# Nanobody mutants against a winged helix-turn-helix regulator

The target is a winged helix-turn-helix transcriptional regulator from Actinomycetota, possibly a single domain of it. The site spans helices and adjoining loops that mix hydrophobic and charged side chains.

Target sequence: MRPVNRDPAAPLGLADQVAAELRRAIADGEAAVGERLPPAKDLAAVLGVNRNTVLAALRALRDEGLVDFRRGRGVIVAGTPERGAVVVRAGELVRLARHLGYGTEELVEIIRAVR

Starting nanobody (VHH, 120 residues): ELQLVESGGGLVQAGGSLTVSCAASGESIMFANMGWSRQAPGKERELVAEIKANGGTNYADTVKGRFTISRDNAKNTLYLQMNSLKPEDTAMYYCAAYRVVVRKDKKVHWGQGTQVTVSG

Modelled complex:
Amino acid sequence: MRPVNRDPAAPLGLADQVAAELRRAIADGEAAVGERLPPAKDLAAVLGVNRNTVLAALRALRDEGLVDFRRGRGVIVAGTPERGAVVVRAGELVRLARHLGYGTEELVEIIRAVR
Amino acid sequence: ELQLVESGGGLVQAGGSLTVSCAASGESIMFANMGWSRQAPGKERELVAEIKANGGTNYADTVKGRFTISRDNAKNTLYLQMNSLKPEDTAMYYCAAYRVVVRKDKKVHWGQGTQVTVSG
């Protein structure tokens, strides 16, 4: 029997599928901005996935601006999918600017000049 | 939006078997709790079988050992295998789904039903 070894990339879409489910709940207003999500262990139990998969999904949502991790207060809904899309595009711009050698102040001035 | 369409109902003799299906569209059922309920004429709708997103199942006492609920997430489809059918199983069978992530009791998605008739 071959050992089952989960390559970090092999559950392609499992964490993404969990993120999609949470993103949809936020978009539908089932979890409003400012509300606390259930703990990761509880989400894992009801979804039938392990806790690390849920944590990976939650980190993706944090990077999109949809949730915040609050010490001692768990995970709070911080934004909507529309705002998350802006955050993703901004991150792409920041990475490009760093690659091209722009400093933060230069990037801010470029953004302000965009009509 | 999640839409559910049942199929596979029909007329079957007592003691026979039948599989009903529920095709979901618009959304994935991967993280939904799903179930089958039935309603006979003049009676209230009753839960027959439930399968949770995590795979847990529950059955009404009247169907235990005879009915099996299952799901195929890749086909986005829920099934109910019905064996050893009795005239008392005659009913309209409805598929239902609800999300588990936020546990708001606001919305259960129902199909339109498929008729199962068991003649004796």

All structures and binding effects described here are computed rather than measured. Numbering is sequential along each chain, not by an antibody scheme, and residues are the binder's unless assigned to the target. Each mutant is built on and compared with the current lead, initially the starting nanobody.

## 1. F31Y and N54H

Following F31Y and N54H, the complex is predicted to be less stable. In the current lead, CDR1 Phe31 packs against target Gln17, Val18, Glu21 and Leu47, while CDR2 Asn54 hydrogen-bonds to the backbone of target Ala45. The mutant cannot be placed reliably, and either mutation could be responsible.

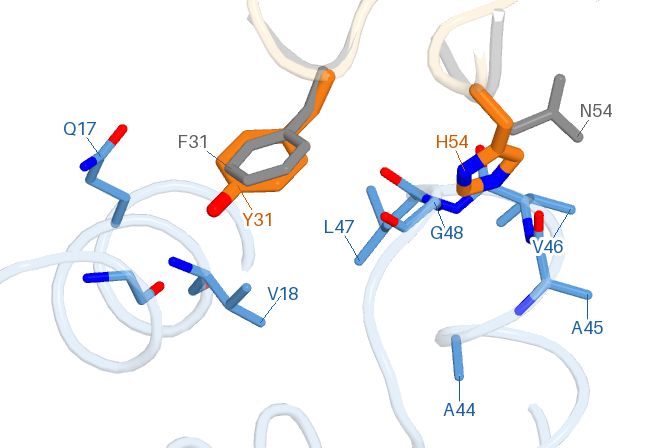
F31Y and N54H on the earlier pose near target Gln17, Val18 and Ala45, with old side chains gray, new ones orange and target residues blue. Each close-up shows one of several predicted models, with close polar atoms joined by dashes; the text goes by what most predictions agree on, which may be fewer bonds.

## 2. M30R and A32L

The M30R/A32L mutant is predicted to bind more tightly and becomes the current lead. In CDR1, Met30 packing against target Gln17 gives way to an Arg30 hydrogen bond with the target Leu47 backbone. Residue 32 makes no steady contact in either form, but may contribute indirectly.

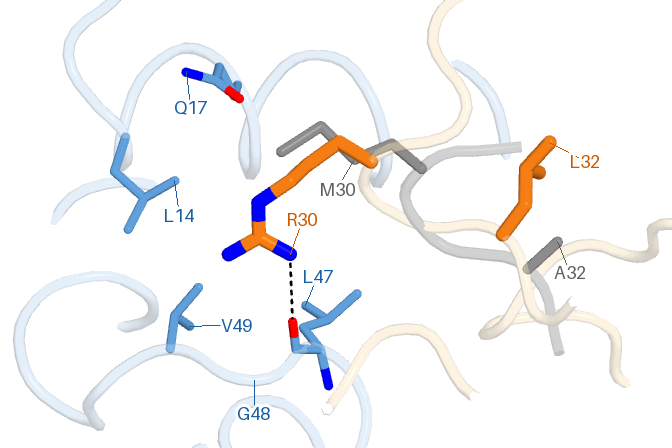
M30R and A32L near target Gln17 and Leu47.

## 3. R99P and V100L

Here R99P and V100L are examined in CDR3, and modelled binding is greatly diminished. Arg99 forms a salt bridge with target Glu21, and Val100 rests on target Val46 and Leu47. No reliable pose emerges, but proline cannot keep that bridge and may distort the loop.

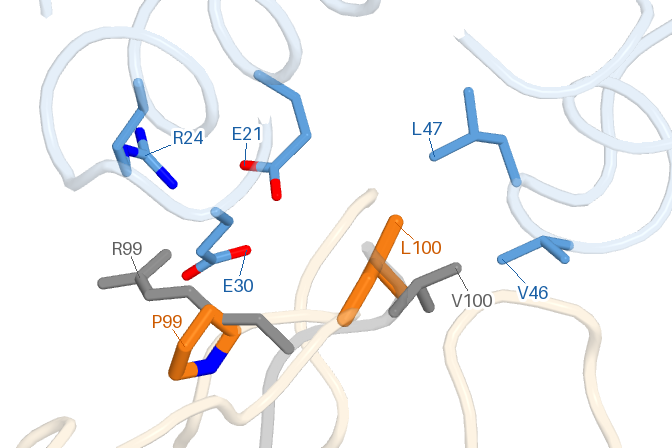
R99P and V100L near target Glu21, Arg24 and Val46.

## 4. R30M, V102F and D105N

Following R30M, V102F and D105N, the computed complex is more stable, and all three carry forward. The pose shifts, and residue 30 trades its hydrogen bond for packing against target Gln17. Val102 meets only target Glu30, whereas Phe102 also covers target Ala25, Ala31, Leu37 and Pro38, plausibly burying more nonpolar surface. Asn105 gains contact with target Glu30 and removes a potentially repulsive charge.

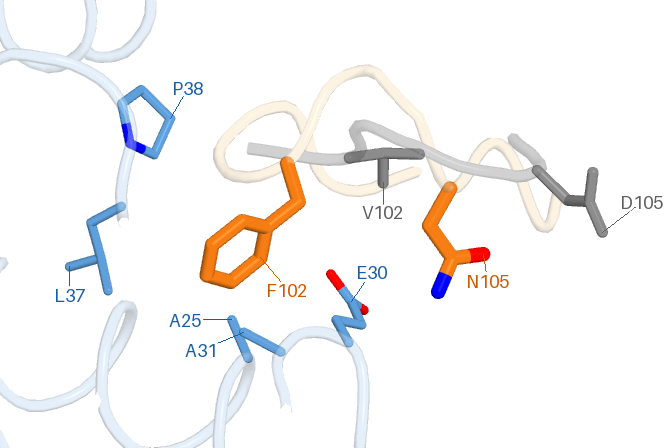
V102F and D105N in the new pose near target Ala25, Glu30 and Pro38.

## 5. F31E and K104N

The F31E/K104N mutant is expected to bind far less tightly than the current lead. Its placement is uncertain, but glutamate would bring charge to target Val18, Leu47 and Val49, where Phe31 sits. Asparagine also cannot retain the salt bridge from CDR3 Lys104 to target Glu35.

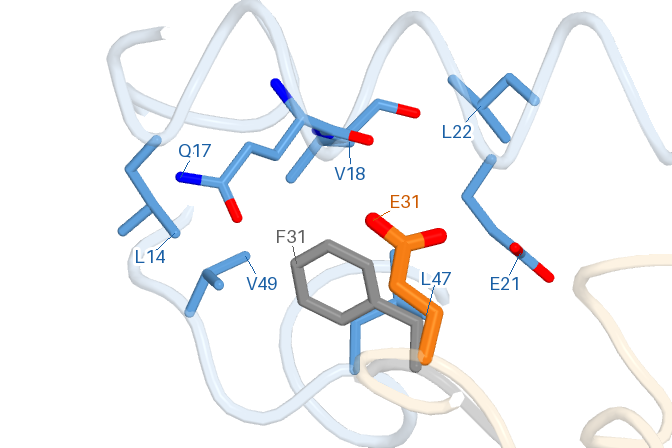
F31E on the earlier pose near target Val18, Leu47 and Val49.

## 6. S28Y and N54Q

Here S28Y and N54Q sharply diminish predicted binding, leaving no dependable pose. CDR1 Ser28 only grazes target Arg24, while Asn54 bonds to the target Ala45 backbone. Tyrosine may be too bulky, or glutamine too long for that bond.

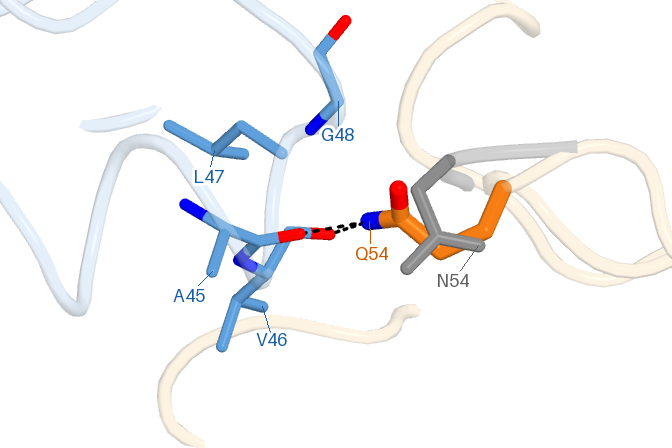
N54Q near target Ala45 and Val46.

## 7. F102Y and R103M

Following F102Y and R103M in CDR3, the modelled complex is less stable. The broad packing of Phe102 shrinks to a glancing contact with target Glu30, perhaps because the added hydroxyl is costly to bury. Residue 103 stays peripheral, brushing target Val46 before and target Glu30 after.

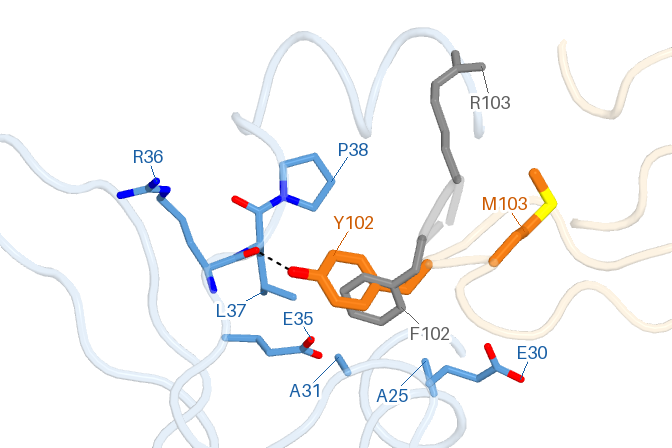
F102Y and R103M near target Glu30, Leu37 and Pro38.

## 8. V101W and F102V

The V101W/F102V mutant is predicted to bind more tightly and becomes the current lead. Trp101 keeps the valine's contacts with target Leu22, Ala25 and Leu43 and takes over target Ala31 and Pro38 from residue 102, suggesting that one large ring can stand in for its neighbor. Val102 retains only target Glu30, to which the Lys107 backbone gains a hydrogen bond.

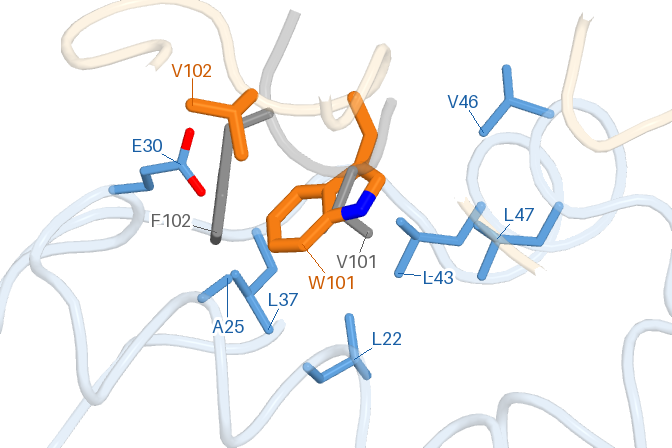
V101W and F102V near target Leu22, Ala25, Glu30 and Leu43.

## 9. S28N, L32I and K104A

Here S28N, L32I and K104A are examined, and computed binding is greatly diminished. All three positions touch the target only lightly, before and after. The Lys107 hydrogen bond to target Glu30 disappears, but the contacts do not clearly explain so large a loss.

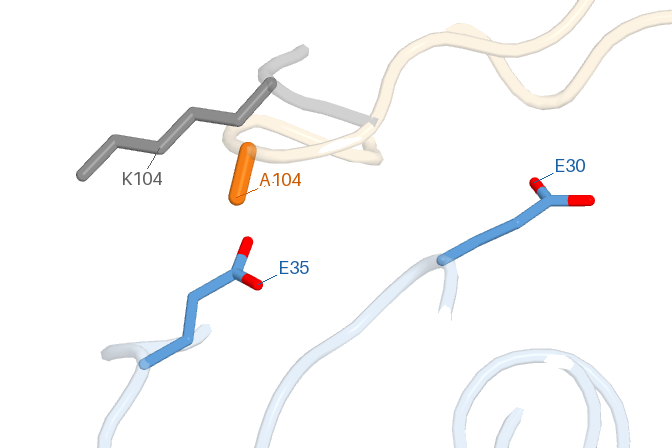
K104A near target Glu30 and Glu35.

## 10. S28R and K104I

Following S28R and K104I, the predicted complex is much less stable. Only faint contacts are lost, those of Ser28 with target Arg24 and Lys104 with target Glu35. Electrostatics may matter, since positive charge is added near an arginine and removed near a glutamate.

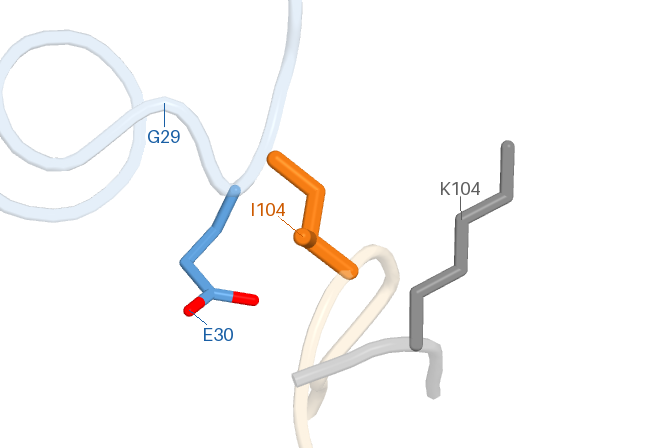
K104I in the new pose near target Gly29 and Glu30.

## 11. F31L and R99N

The F31L/R99N mutant is expected to bind far less tightly and has no trustworthy pose. In the current lead, Arg99 forms salt bridges with target Glu21, Asp28 and Glu30, which neutral asparagine cannot replace. Leucine may also fill the Phe31 site less completely.

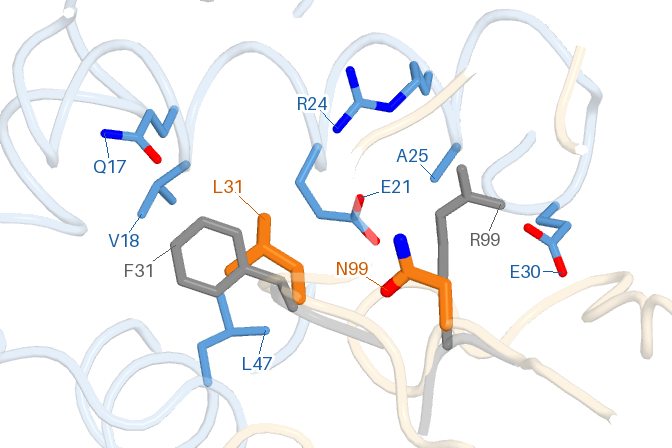
F31L and R99N on the earlier pose near target Val18, Glu21 and Glu30.

## 12. A53M and V100L

Here A53M and V100L strongly diminish modelled binding, and the pose is unresolved. CDR2 Ala53 skims target Val46 and Leu47, and Val100 lies against the same valine. Larger side chains may crowd this surface.

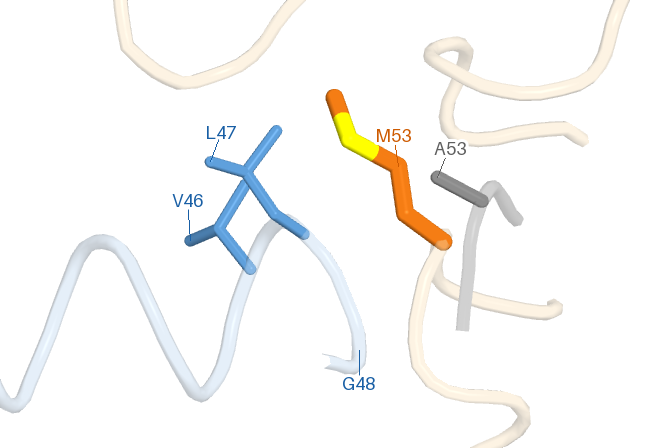
A53M near target Val46 and Leu47.

## 13. M30R and R103P

Following M30R and R103P, the computed complex is about equally stable, so the current lead stays. Arg30 loosens the contact with target Gln17 without recovering the hydrogen bond seen in mutant 2. New Pro103 packing against target Ala31 and Glu35, and a Trp101 hydrogen bond to target Glu21, may compensate.

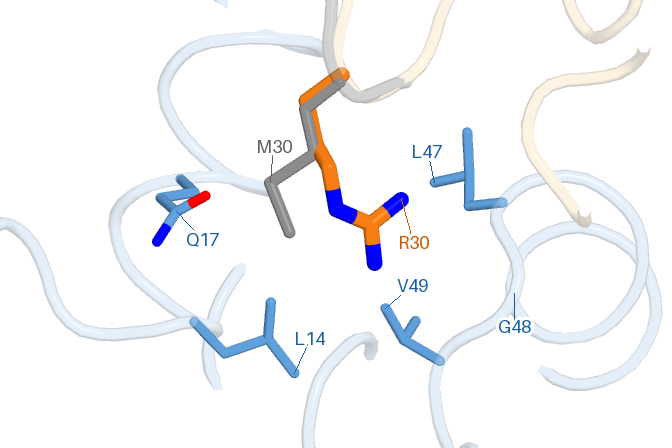
M30R near target Leu14 and Gln17.

## 14. W101V and N105P

The W101V/N105P mutant is predicted to bind more tightly and becomes the current lead. Val101 keeps target Leu22 and Leu43, exchanging target Ala25, Ala31 and Pro38 for Glu21 and Leu47. Residue 105 loses contact with target Glu30, while Arg103 settles against target Arg36 and Leu37. Proline may hold CDR3 in a favorable shape, although its effect is not isolated.

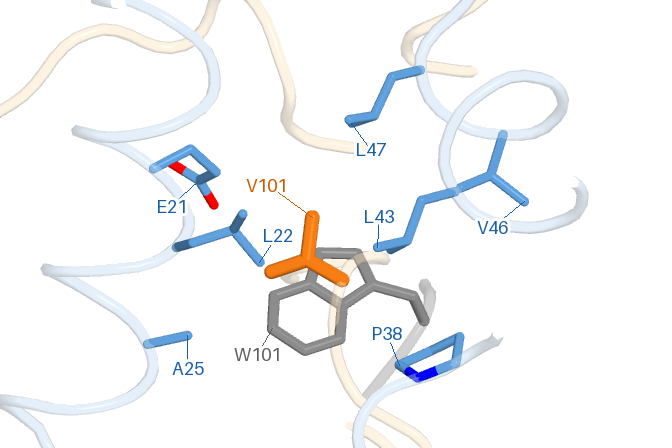
W101V near target Glu21, Leu22, Leu43 and Leu47.

## 15. E27Y and F31Q

Here E27Y and F31Q are examined in CDR1, and predicted binding is greatly diminished. No pose is well supported. Tyrosine cannot preserve the Glu27 salt bridge to target Arg24, and polar glutamine probably suits the largely hydrophobic Phe31 site poorly.

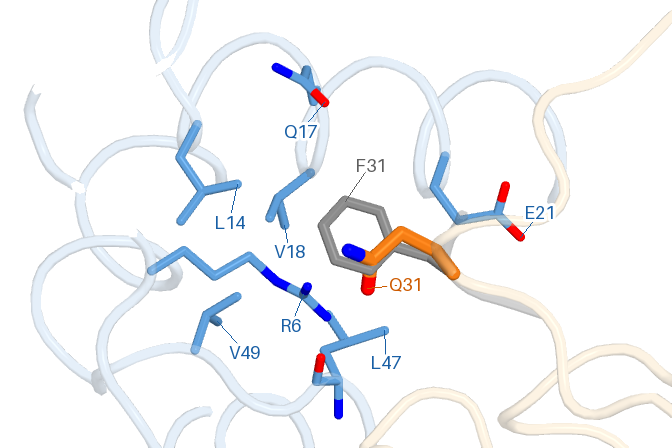
F31Q on the earlier pose near target Val18, Leu47 and Val49.

## 16. S28R, V102A and R103H

Following S28R, V102A and R103H, the modelled complex is far less stable and its geometry uncertain. In the current lead, Val102 contacts target Glu30 and Ala31, while Arg103 lies along target Arg36 to Pro38 and hydrogen-bonds to the Arg36 backbone. Shorter side chains may forfeit these contacts, and Arg28 may repel target Arg24.

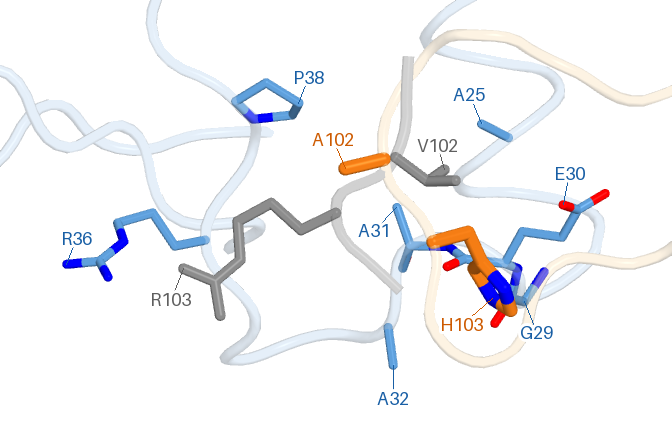
V102A and R103H on the earlier pose near target Glu30, Ala31 and Arg36.

## 17. R99L and R103V

The R99L/R103V mutant is expected to bind far less tightly than the current lead. Leu99 still touches target Ala25 and Glu30 but forms no salt bridges. Val103 keeps target Leu37 and Pro38 but loses the backbone hydrogen bond. Packing alone appears unable to replace these polar interactions.

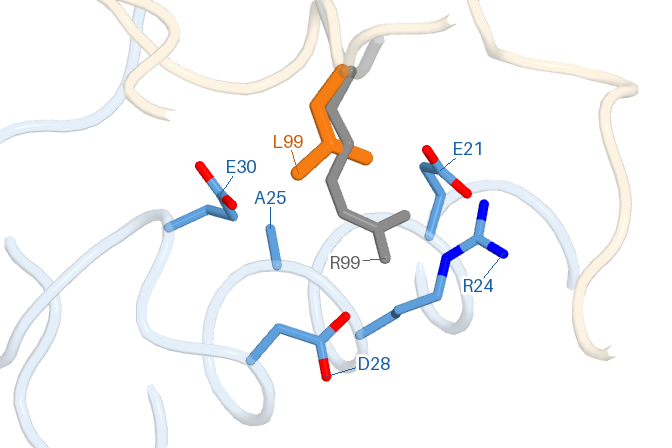
R99L near target Glu21, Asp28 and Glu30.

## 18. F31L and V100L

Here F31L and V100L greatly diminish computed binding, and the mutant cannot be positioned with confidence. Both mutations preserve hydrophobicity, so shape probably matters where Phe31 meets target Val18 and Leu47, where Val100 meets target Val46, or both.

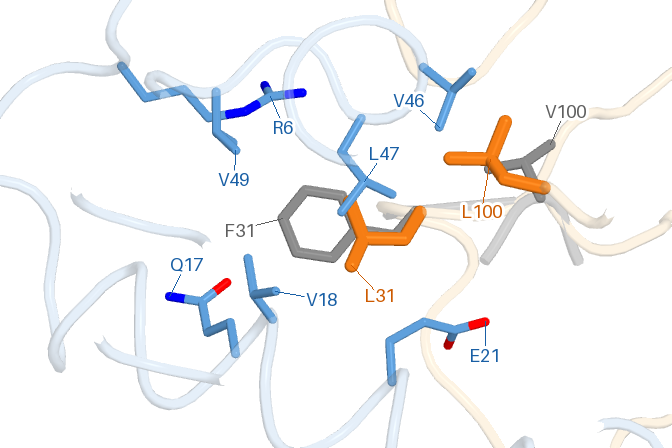
F31L and V100L on the earlier pose near target Val18, Val46 and Leu47.

## 19. F31K and R99Q

Following F31K and R99Q, the predicted complex is much less stable, with no reliable pose. Lysine would put charge on the nonpolar patch under Phe31, while glutamine removes the charge that pairs with target Glu21, Asp28 and Glu30.

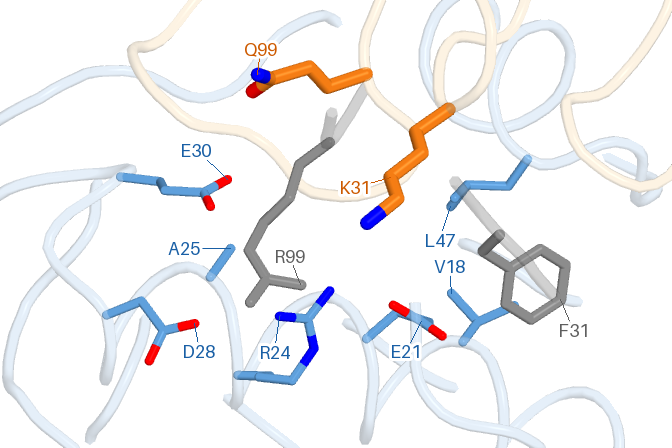
F31K and R99Q near target Val18, Glu21, Asp28 and Glu30.

## Final design

Mutant 14 is the best overall and is predicted to bind far better than the starting nanobody.

Final sequence: ELQLVESGGGLVQAGGSLTVSCAASGESIMFLNMGWSRQAPGKERELVAEIKANGGTNYADTVKGRFTISRDNAKNTLYLQMNSLKPEDTAMYYCAAYRVVVRKPKKVHWGQGTQVTVSG

Because several mutations revert along the way, it differs from the start only by A32L and D105P. Neither residue contacts the target steadily, so the gain is presumably indirect, perhaps through loop conformation.

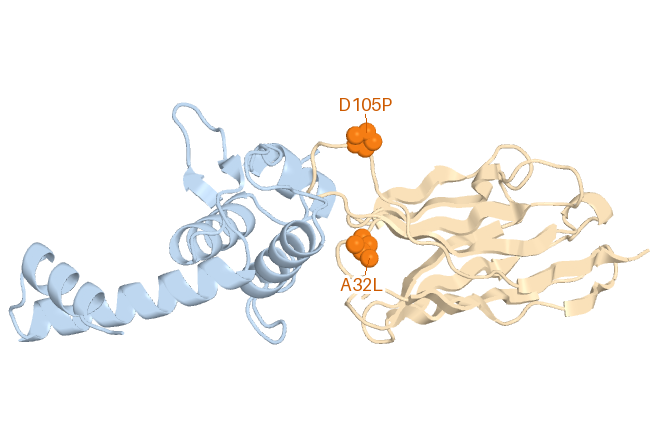
The final complex, with the target pale blue, the binder pale orange and the side chains that differ from the start as orange spheres.

## What the target wants from a binder

The predictions favor phenylalanine at binder position 31, against target Val18, Leu47 and Val49, and arginine at 99, among target Glu21, Asp28 and Glu30. They favor hydrophobic residues at 100 to 102. Trp101 or Phe102 is accommodated, but the best design has valine throughout, with Leu32 and Pro105 off the interface. Around this core, Asn54 and Arg103 hydrogen-bond to the target backbone and Glu27 pairs with target Arg24, while position 30 accepts methionine or arginine.

The predictions disfavor mutants with polar, charged or smaller residues at 31, neutral residues at 99, leucine at 100, or replacements of Asn54, Ser28 or Lys104, even though the last two make little contact in the later designs. Every mutant combines mutations, so these preferences remain inferences from recurring patterns.